# Shaping a nanobody loop against muconolactone delta-isomerase

The site considered here poses a problem of mixed chemistry. A helix, a short loop and a strand place hydrophobic side chains beside charged ones and accessible backbone groups. A binder must cover the nonpolar surface while finding partners for any polar groups it shields from water.

The target is muconolactone delta-isomerase from Sphingomonadaceae, possibly a single domain of the protein, and the binder is a nanobody (VHH). Every structure and outcome described here is a computational prediction, and none has been measured.

Target sequence: MDFMVEMEIGVPPDLDAETLADLTRRERERAVEIFEAGDFFQQVWVVPGQRSRIMICSAADAKELHETFQSLPAFPWCRFKVSPLIGQAPGAPICPVD

Starting nanobody sequence: DVQLVESGGGLVQAGGSLRVSCAASGRTFSLDLMGWFRQAPGKEREFVAAINLSSGSTYYADSVKGRFTISRDSAKNTVYLQMNSLKPEDTAVYYCAAAKRFLEEFIGTRKLYDYWGQGTQVTVSS

The two are predicted to dock like this:
């Protein structure tokens, strides 16, 4: 299944520099592990003027999607908005009229 | 359907400079990213540098920042790596790599890259 995911990260402003650097390193390492293990991250965009990303993710179901995000070190400070996607056949109507 | 051919490798003394080139052919219009990895004997292939083919933005591994410069000649589908202030630890086979997708967070991962050259040897003597 494919999902459109809007993600915002807001780490606590009172984290010291060493703790923030360690969190950032662990987050990157885990994201790379996920990327290398399968096809979870299909597309990632930074949204200009916001501390957010829009992603296309692929997972077997919503449970796998959720558990994958839970495995990220920064998860406690992330907000996700998830929209499940349904593929359309080529030539299908843009507007659903049936 | 994309072929990458490296050239310009060789033997150089420490502190010296060398430029390696990568010529891309085939369906090169599909590429978003080109770059360089290197592999020393007994080590895994590691990221060196990359360039976004649309924006021209450049990316470097920390170990080479300030010493290496990646550039392109879009008219010839060629990417260059200028390597200055070379050290013995820069000795490796240098591989050209190309990707159909630009995913900035994963630029340093081998899996992002769809096409690979055969490599060119760079040897830095002390």
């Amino acid at each position: 299944m494919d999902f459109m995911v809007e993600m915002e990260i807001g780490v606590p402003p009172d984290l010291d520099a060493e703790t923030l650097a360690d969190l950032t390193r662990r987050e990157r390492e885990r994201a790379v592990e996920i990327f290398e293990a399968g096809d979870f991250f299909q597309q990632v965009w930074v949204v200009p003027g916001q501390r957010s990303r829009i992603m296309i993710c692929s997972a077997a179901d919503a449970k796998e999607l959720h558990e994958t995000f839970q495995s990220l070190p920064a998860f406690p400070w992330c907000r996700f908005k998830v929209s499940p996607l349904i593929g359309q056949a080529p030539g299908a109507p843009i507007c659903p009229v049936d | 359907d994309v072929q990458l051919v490296e050239s310009g490798g060789g033997l150089v003394q420490a502190g010296g400079s060398l430029r390696v080139s990568c010529a891309a052919s085939g369906r090169t219009f599909s590429l978003d990213l080109m770059g360089w990895f290197r592999q020393a004997p007994g080590k895994e292939r590691e990221f060196v540098a990359a360039i976004n083919l649309s924006s021209g933005s450049t990316y470097y591994a920390d170990s080479v920042k300030g010493r290496f410069t990646i550039s392109r000649d879009s008219a010839k589908n060629t990417v260059y790596l200028q390597m200055n202030s070379l050290k013995p630890e820069d000795t490796a086979v240098y591989y050209c790599a190309a990707a159909k997708r630009f995913l900035e967070e994963f630029i340093g991962t081998r899996k992002l890259y769809d096409y690979w050259g055969q490599g060119t040897q760079v040897t830095v003597s002390s």

Numbering runs sequentially along each chain, with no antibody scheme, and positions above 100 always belong to the binder. The starting design engages through its third complementarity-determining loop, CDR3. Leu103, Phe106, Thr109, Lys111 and Leu112 surround target Phe35, Arg101 hydrogen-bonds to the backbone of target Gln42, and Glu105 pairs with target Arg53. Each trial is compared with the best design so far, called the reference, which is initially the starting design.

## Trial 1

Phe106Tyr ranks far worse than the reference. Phe106 lies against target Ala31, Val32, Phe35 and Phe41, whereas the tyrosine variant cannot be placed reliably on the target. The only addition is a hydroxyl, which suggests that this hydrophobic patch lacks either the room or a polar partner for it.

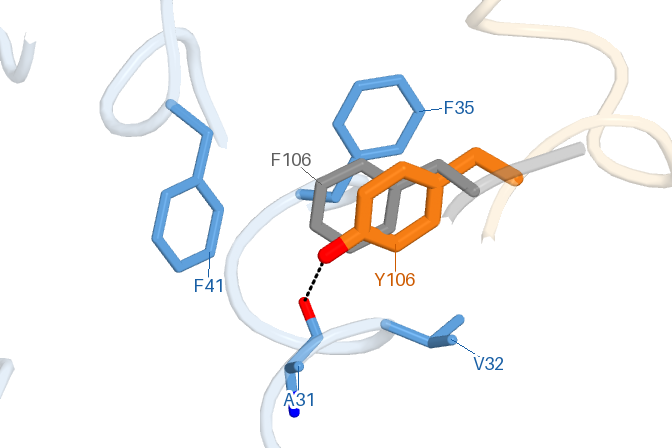
Phe106Tyr beside target Ala31, Val32, Phe35 and Phe41, with the old side chain gray, the new one orange and target residues blue. Throughout, dashed lines are the polar contacts of just the one model drawn; the text counts only contacts that most of the models share.

## Trial 2

Glu105Asp + Phe106Met + Lys111His is predicted to be strongly deleterious. No dependable binding mode emerges. The edits shorten the acid that pairs with target Arg53, remove the aromatic ring, and replace a lysine that hydrogen-bonds to the target backbone at Phe35, Glu36 and Gly38 and pairs with Asp39. Their separate costs are unknown.

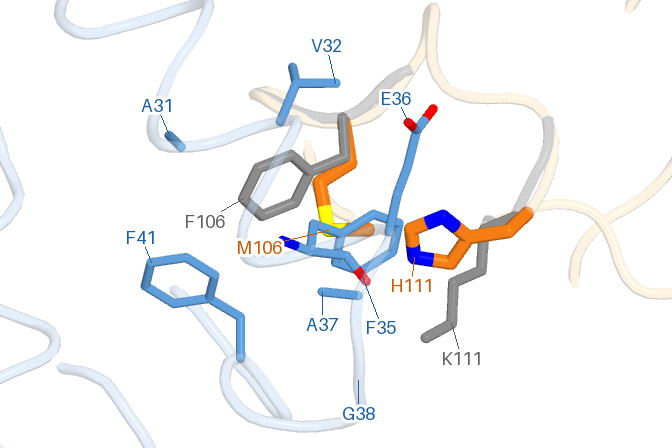
Lys111His + Phe106Met, superposed on the reference pose, near target Val32, Phe35, Glu36 and Phe41.

## Trial 3

Glu105Pro ranks better and becomes the reference. The salt bridge to target Arg53 disappears, and proline only grazes that residue and Val32, so direct contacts do not explain the gain. Proline restricts the backbone and may help hold the neighbouring Phe106 in position.

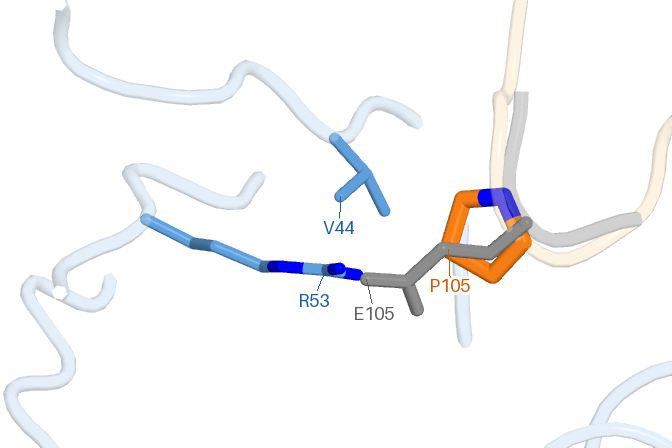
Glu105Pro with target Val44 and Arg53.

## Trial 4

With Pro105Phe, the design ranks worse. Proline's faint contacts with target Val32 and Arg53 give way to an equally marginal one with Arg53. The larger ring finds little surface to cover, and the backbone presumably loses its restraint.

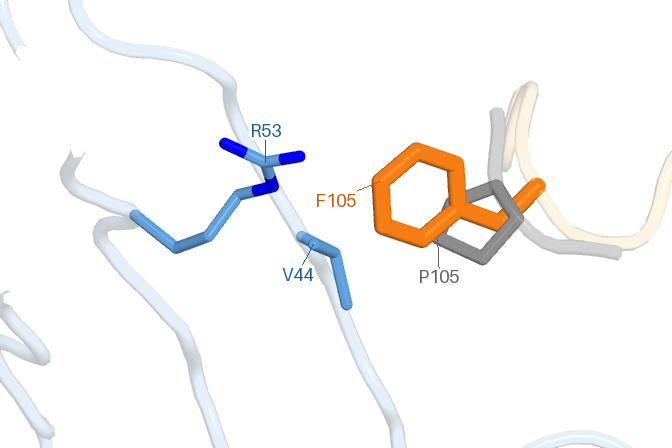
Pro105Phe with target Val44 and Arg53.

## Trial 5

Arg101Ile + Phe106Val + Lys111Arg ranks far below the reference. The position of the binder becomes uncertain. Isoleucine has no side-chain donor for the backbone of target Gln42, valine is much smaller than the ring it replaces, and arginine alters the group facing target Asp39. Any of these could contribute.

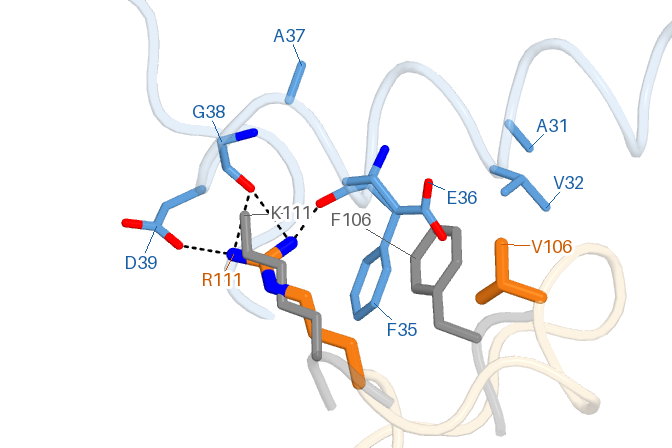
Lys111Arg + Phe106Val near target Val32, Phe35, Glu36 and Asp39.

## Trial 6

Leu103Pro is predicted to be deleterious. Leucine touches target Phe35, Gln42, Gln43 and Val44, while proline retains only Val44. Phe102 gains contact with target Gln42, but Lys111 loses its hydrogen bond to the backbone of target Glu36. A change that far along CDR3 suggests that proline here disturbs how the loop sits.

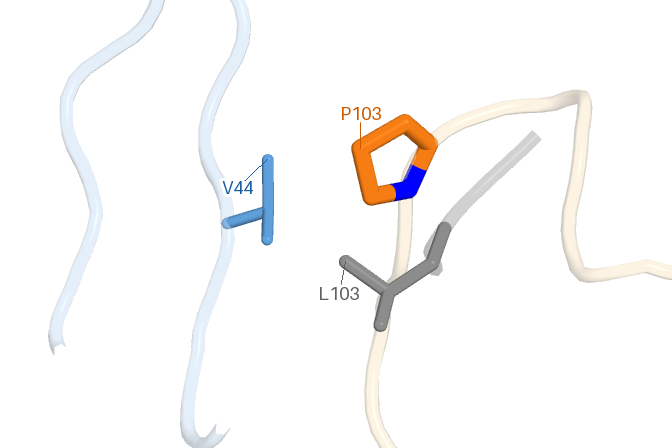
Leu103Pro beside target Val44, with the earlier binder superposed on the new pose.

## Trial 7

The variant carrying Lys111Arg ranks worse. Arginine keeps the salt bridge to target Asp39 and the backbone hydrogen bonds to Phe35 and Gly38, but loses the one to Glu36. Added contact with target Gly38, and between Thr109 and target Glu36, does not compensate. Lysine's compact ammonium group probably suits the carbonyls at this helix end better than a flat guanidinium.

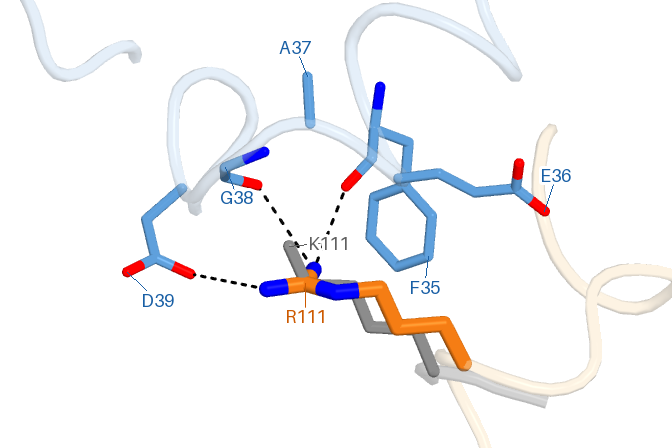
Lys111Arg with target Phe35, Glu36, Gly38 and Asp39.

## Trial 8

Leu103Tyr is predicted to be highly deleterious. Leucine fits between target Phe35 and the strand from Gln42 to Val44, but tyrosine yields no trustworthy complex. A long, rigid ring may be too large for that space.

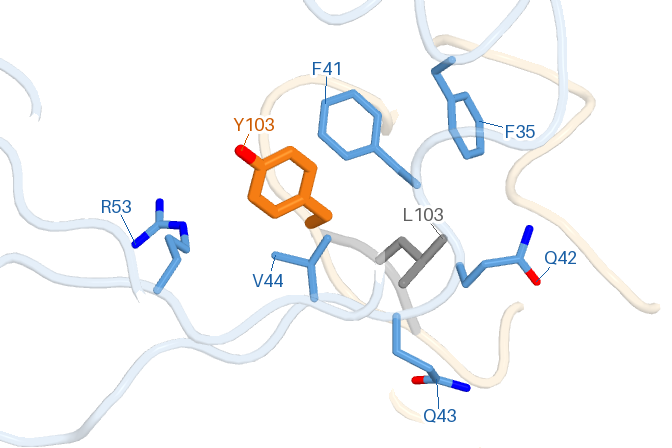
Leu103Tyr near target Phe35, Gln42, Gln43 and Val44.

## Trial 9

Phe106Leu ranks much worse. The ring's contacts with target Ala31, Val32, Phe35 and Phe41 have no reliable counterpart, because the pose is now poorly defined. Since leucine is also nonpolar, hydrophobicity alone appears insufficient, and the size and flatness of the ring probably matter.

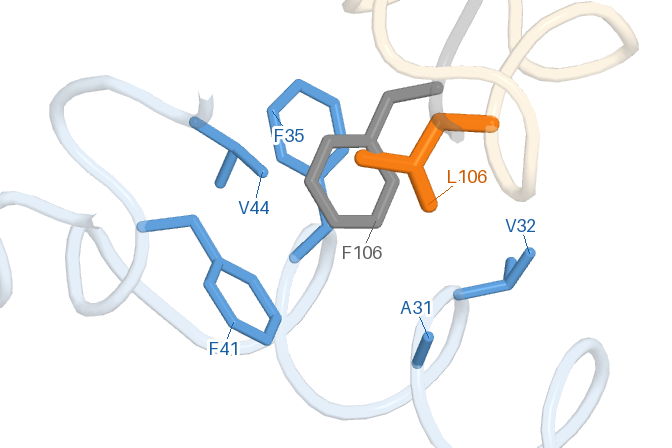
Phe106Leu among target Ala31, Val32, Phe35 and Phe41.

## Trial 10

For Glu104Asn, the predicted effect is strongly deleterious. Neither side chain holds a persistent contact with the target, yet Arg101 loses its hydrogen bond to the target Gln42 backbone and Leu103 leaves target Val44. The effect seems indirect: glutamate may support the loop's shape or provide a useful charge at longer range.

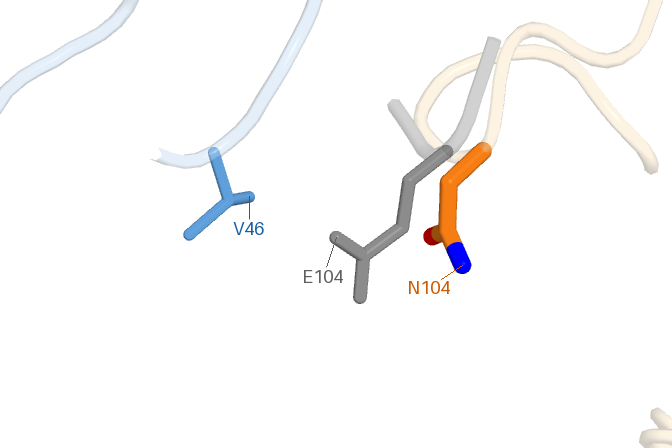
Glu104Asn with target Val46.

## Trial 11

Arg101Asn + Leu103Arg + Leu112Asp ranks far worse. The variant has no well-defined placement. It shortens the donor to the target Gln42 backbone and puts charges in place of both leucines adjoining target Phe35. Burying those charges would be costly, although no edit is isolated here.

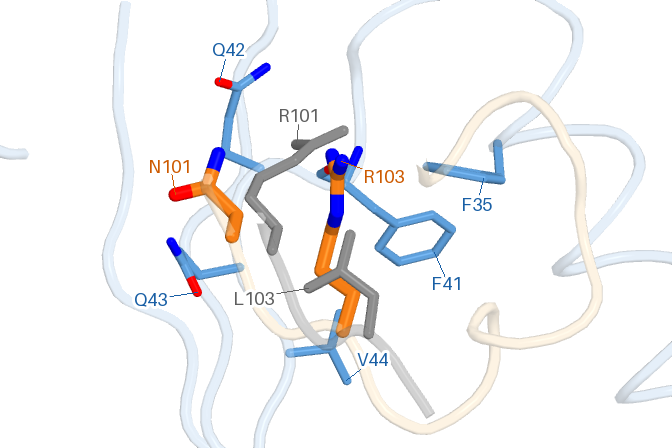
Leu103Arg + Arg101Asn near target Phe35, Gln42, Gln43 and Val44.

## Trial 12

Leu103Ile is predicted to be beneficial and joins Pro105 in the reference. Isoleucine keeps target Val44 but gives up leucine's contacts with Phe35, Gln42 and Gln43, while Glu104 gains a salt bridge to target Arg28. Branching close to the backbone may adjust the loop in favour of that pair. Proline also touches only Val44 and ranks worse, so reduced contact is not in itself the explanation.

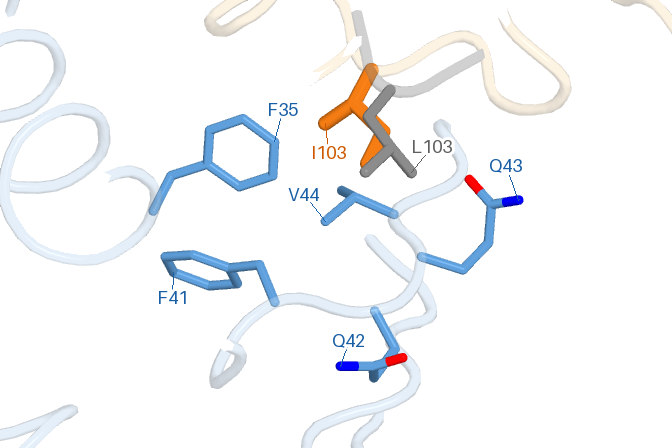
Leu103Ile near target Phe35, Gln42, Gln43 and Val44.

## Trial 13

Ile103Leu + Pro105Ala + Phe106Gln ranks well below the reference, by a large margin. No credible arrangement of the complex results. The edits undo the isoleucine, remove the proline that skims target Arg28 and Val32, and offer a polar amide to the patch around target Phe35. Earlier single edits make all three plausible liabilities.

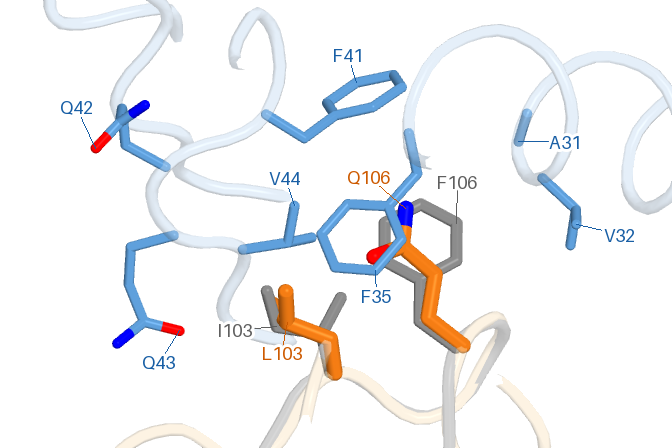
Phe106Gln + Ile103Leu, superposed on the reference pose, near target Val32, Phe35, Phe41 and Val44.

## Trial 14

Phe102Val + Ile103Leu + Glu104Asp is predicted to be severely deleterious. Valine, like Phe102, only brushes target Gln43 and Val44, and leucine recovers its broader contacts. Aspartate, however, does not keep the salt bridge to target Arg28. Its shorter reach may be responsible, but the bridge is also absent when Leu103 accompanies Glu104, so the loss cannot be assigned to one edit.

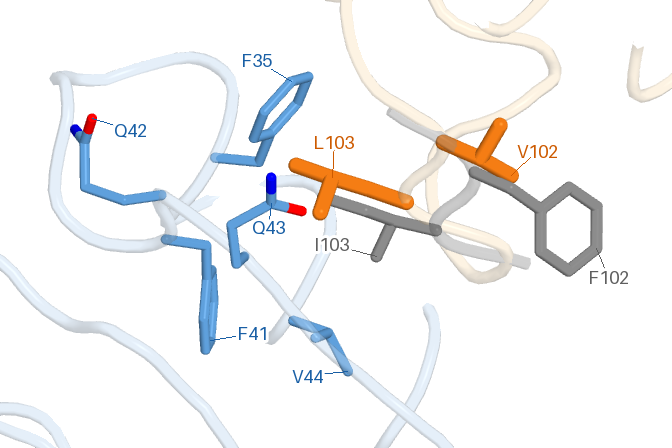
Ile103Leu + Phe102Val near target Phe35, Gln42, Gln43 and Val44.

## Trial 15

The combination Ile103Leu + Pro105Asp + Thr109Arg ranks worse. Asp105 gains a salt bridge to target Arg53 and a backbone hydrogen bond with Arg28. Arg109 extends threonine's contact with target Phe35 to Val32 and Glu36, forming a salt bridge with the latter. Leu103 touches target Gln43 and Val44, and Glu104 loses target Arg28. The new polar contacts apparently fail to offset the removal of Ile103 and Pro105.

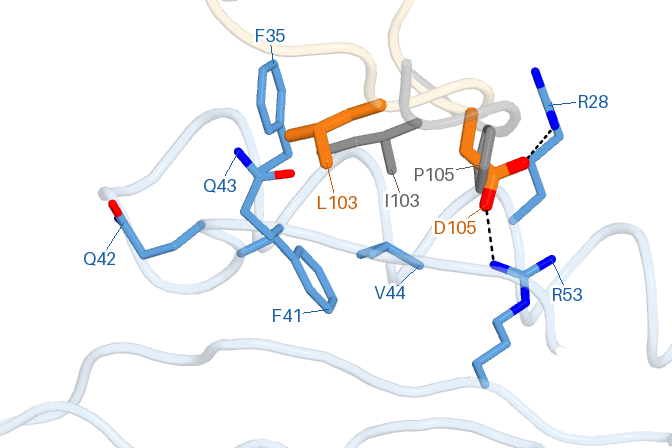
Ile103Leu + Pro105Asp near target Arg28, Gln43, Val44 and Arg53.

## Trial 16

Ile103Lys + Lys111Tyr + Leu112Trp ranks far worse than the reference. The binder's location is left unresolved. A charge replaces the nonpolar partner of target Val44, the ammonium group at the helix end is removed, and a bulkier ring faces target Phe35. The trial cannot apportion the loss.

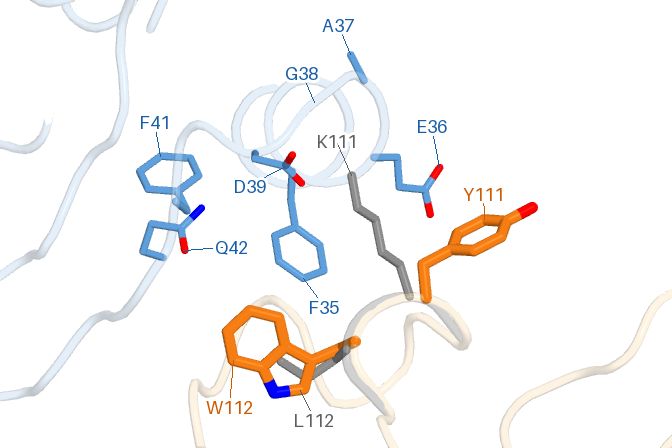
Lys111Tyr + Leu112Trp, superposed on the reference pose, near target Phe35, Glu36, Gly38 and Asp39.

## Trial 17

Phe106Lys is predicted to be very deleterious. The variant does not settle into a reliable pose. A flexible, charged chain is a poor chemical match for target Ala31, Val32, Phe35 and Phe41, and would probably lose hydration without replacing the ring's packing.

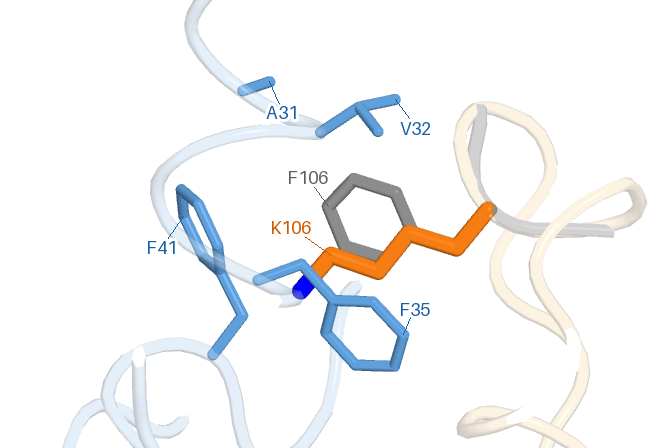
Phe106Lys, superposed on the reference pose, among target Ala31, Val32, Phe35 and Phe41.

## Trial 18

Asp32Lys + Thr109Arg + Leu112Phe ranks better, and all three edits enter the reference. Where threonine touches only target Phe35, Arg109 lies along Val32, Phe35 and Glu36 and forms a salt bridge with Glu36. Phe112 keeps leucine's contact with target Phe35, now offering an aromatic surface. Binder position 32, in CDR1, has no lasting target contact with either charge. The CDR3 changes are chemically plausible sources of the gain, but no edit can be credited alone.

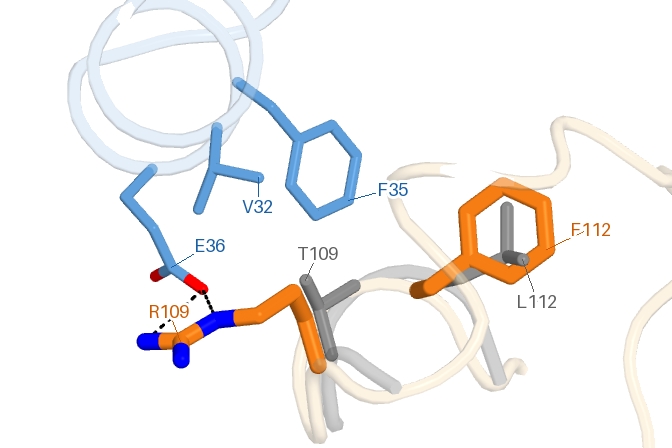
Thr109Arg + Leu112Phe with target Val32, Phe35 and Glu36.

## Trial 19

Phe106Tyr, made in this reference, ranks far worse. As in the starting design, the ring's defined seat against target Ala31, Val32, Phe35 and Phe41 gives way to an uncertain pose. The intervening edits do not appear to make the hydroxyl tolerable.

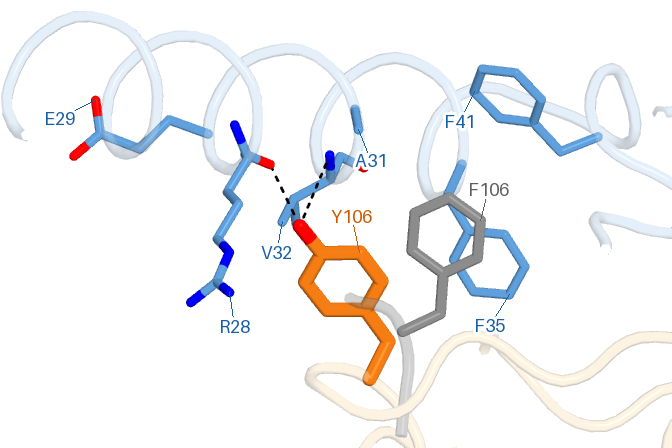
Phe106Tyr near target Ala31, Val32, Phe35 and Phe41.

## The final design

The best design overall comes from trial 18 and carries Asp32Lys + Leu103Ile + Glu105Pro + Thr109Arg + Leu112Phe. It ranks far better than the starting design, and its interface is predicted with confidence.

Final nanobody sequence: DVQLVESGGGLVQAGGSLRVSCAASGRTFSLKLMGWFRQAPGKEREFVAAINLSSGSTYYADSVKGRFTISRDSAKNTVYLQMNSLKPEDTAVYYCAAAKRFIEPFIGRRKFYDYWGQGTQVTVSS

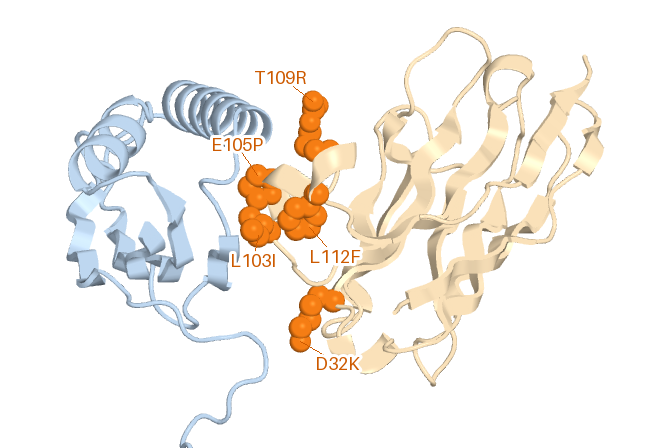
The whole final complex, with the target pale blue, the binder pale orange and side chains that differ from the start as orange spheres.

## What the target asks of a binder

The predictions favour a CDR3 that encloses target Phe35. Its clearest requirement is phenylalanine at 106, against target Ala31, Val32, Phe35 and Phe41. Lysine is preferred to arginine at 111, where it hydrogen-bonds to the target backbone at Phe35, Glu36 and Gly38. Arg109, paired with target Glu36, and Phe112 complete this face, although they are supported only as part of a combination.

Along the target strand, the final model has Arg101 bonding to the backbone of Phe41 and Gln42, though this position is never edited alone. Isoleucine is favoured at 103, against target Gln43 and Val44, followed by glutamate at 104 to pair with target Arg28 and proline at 105, which rests against the same arginine and probably stiffens the loop.

The predictions argue against a hydroxyl, a charge or a smaller aliphatic side chain at 106, tyrosine or proline at 103, asparagine at 104 and phenylalanine at 105. They also discourage adding salt bridges at the expense of Ile103 and Pro105, since the shape of the loop appears to matter as much as its individual contacts.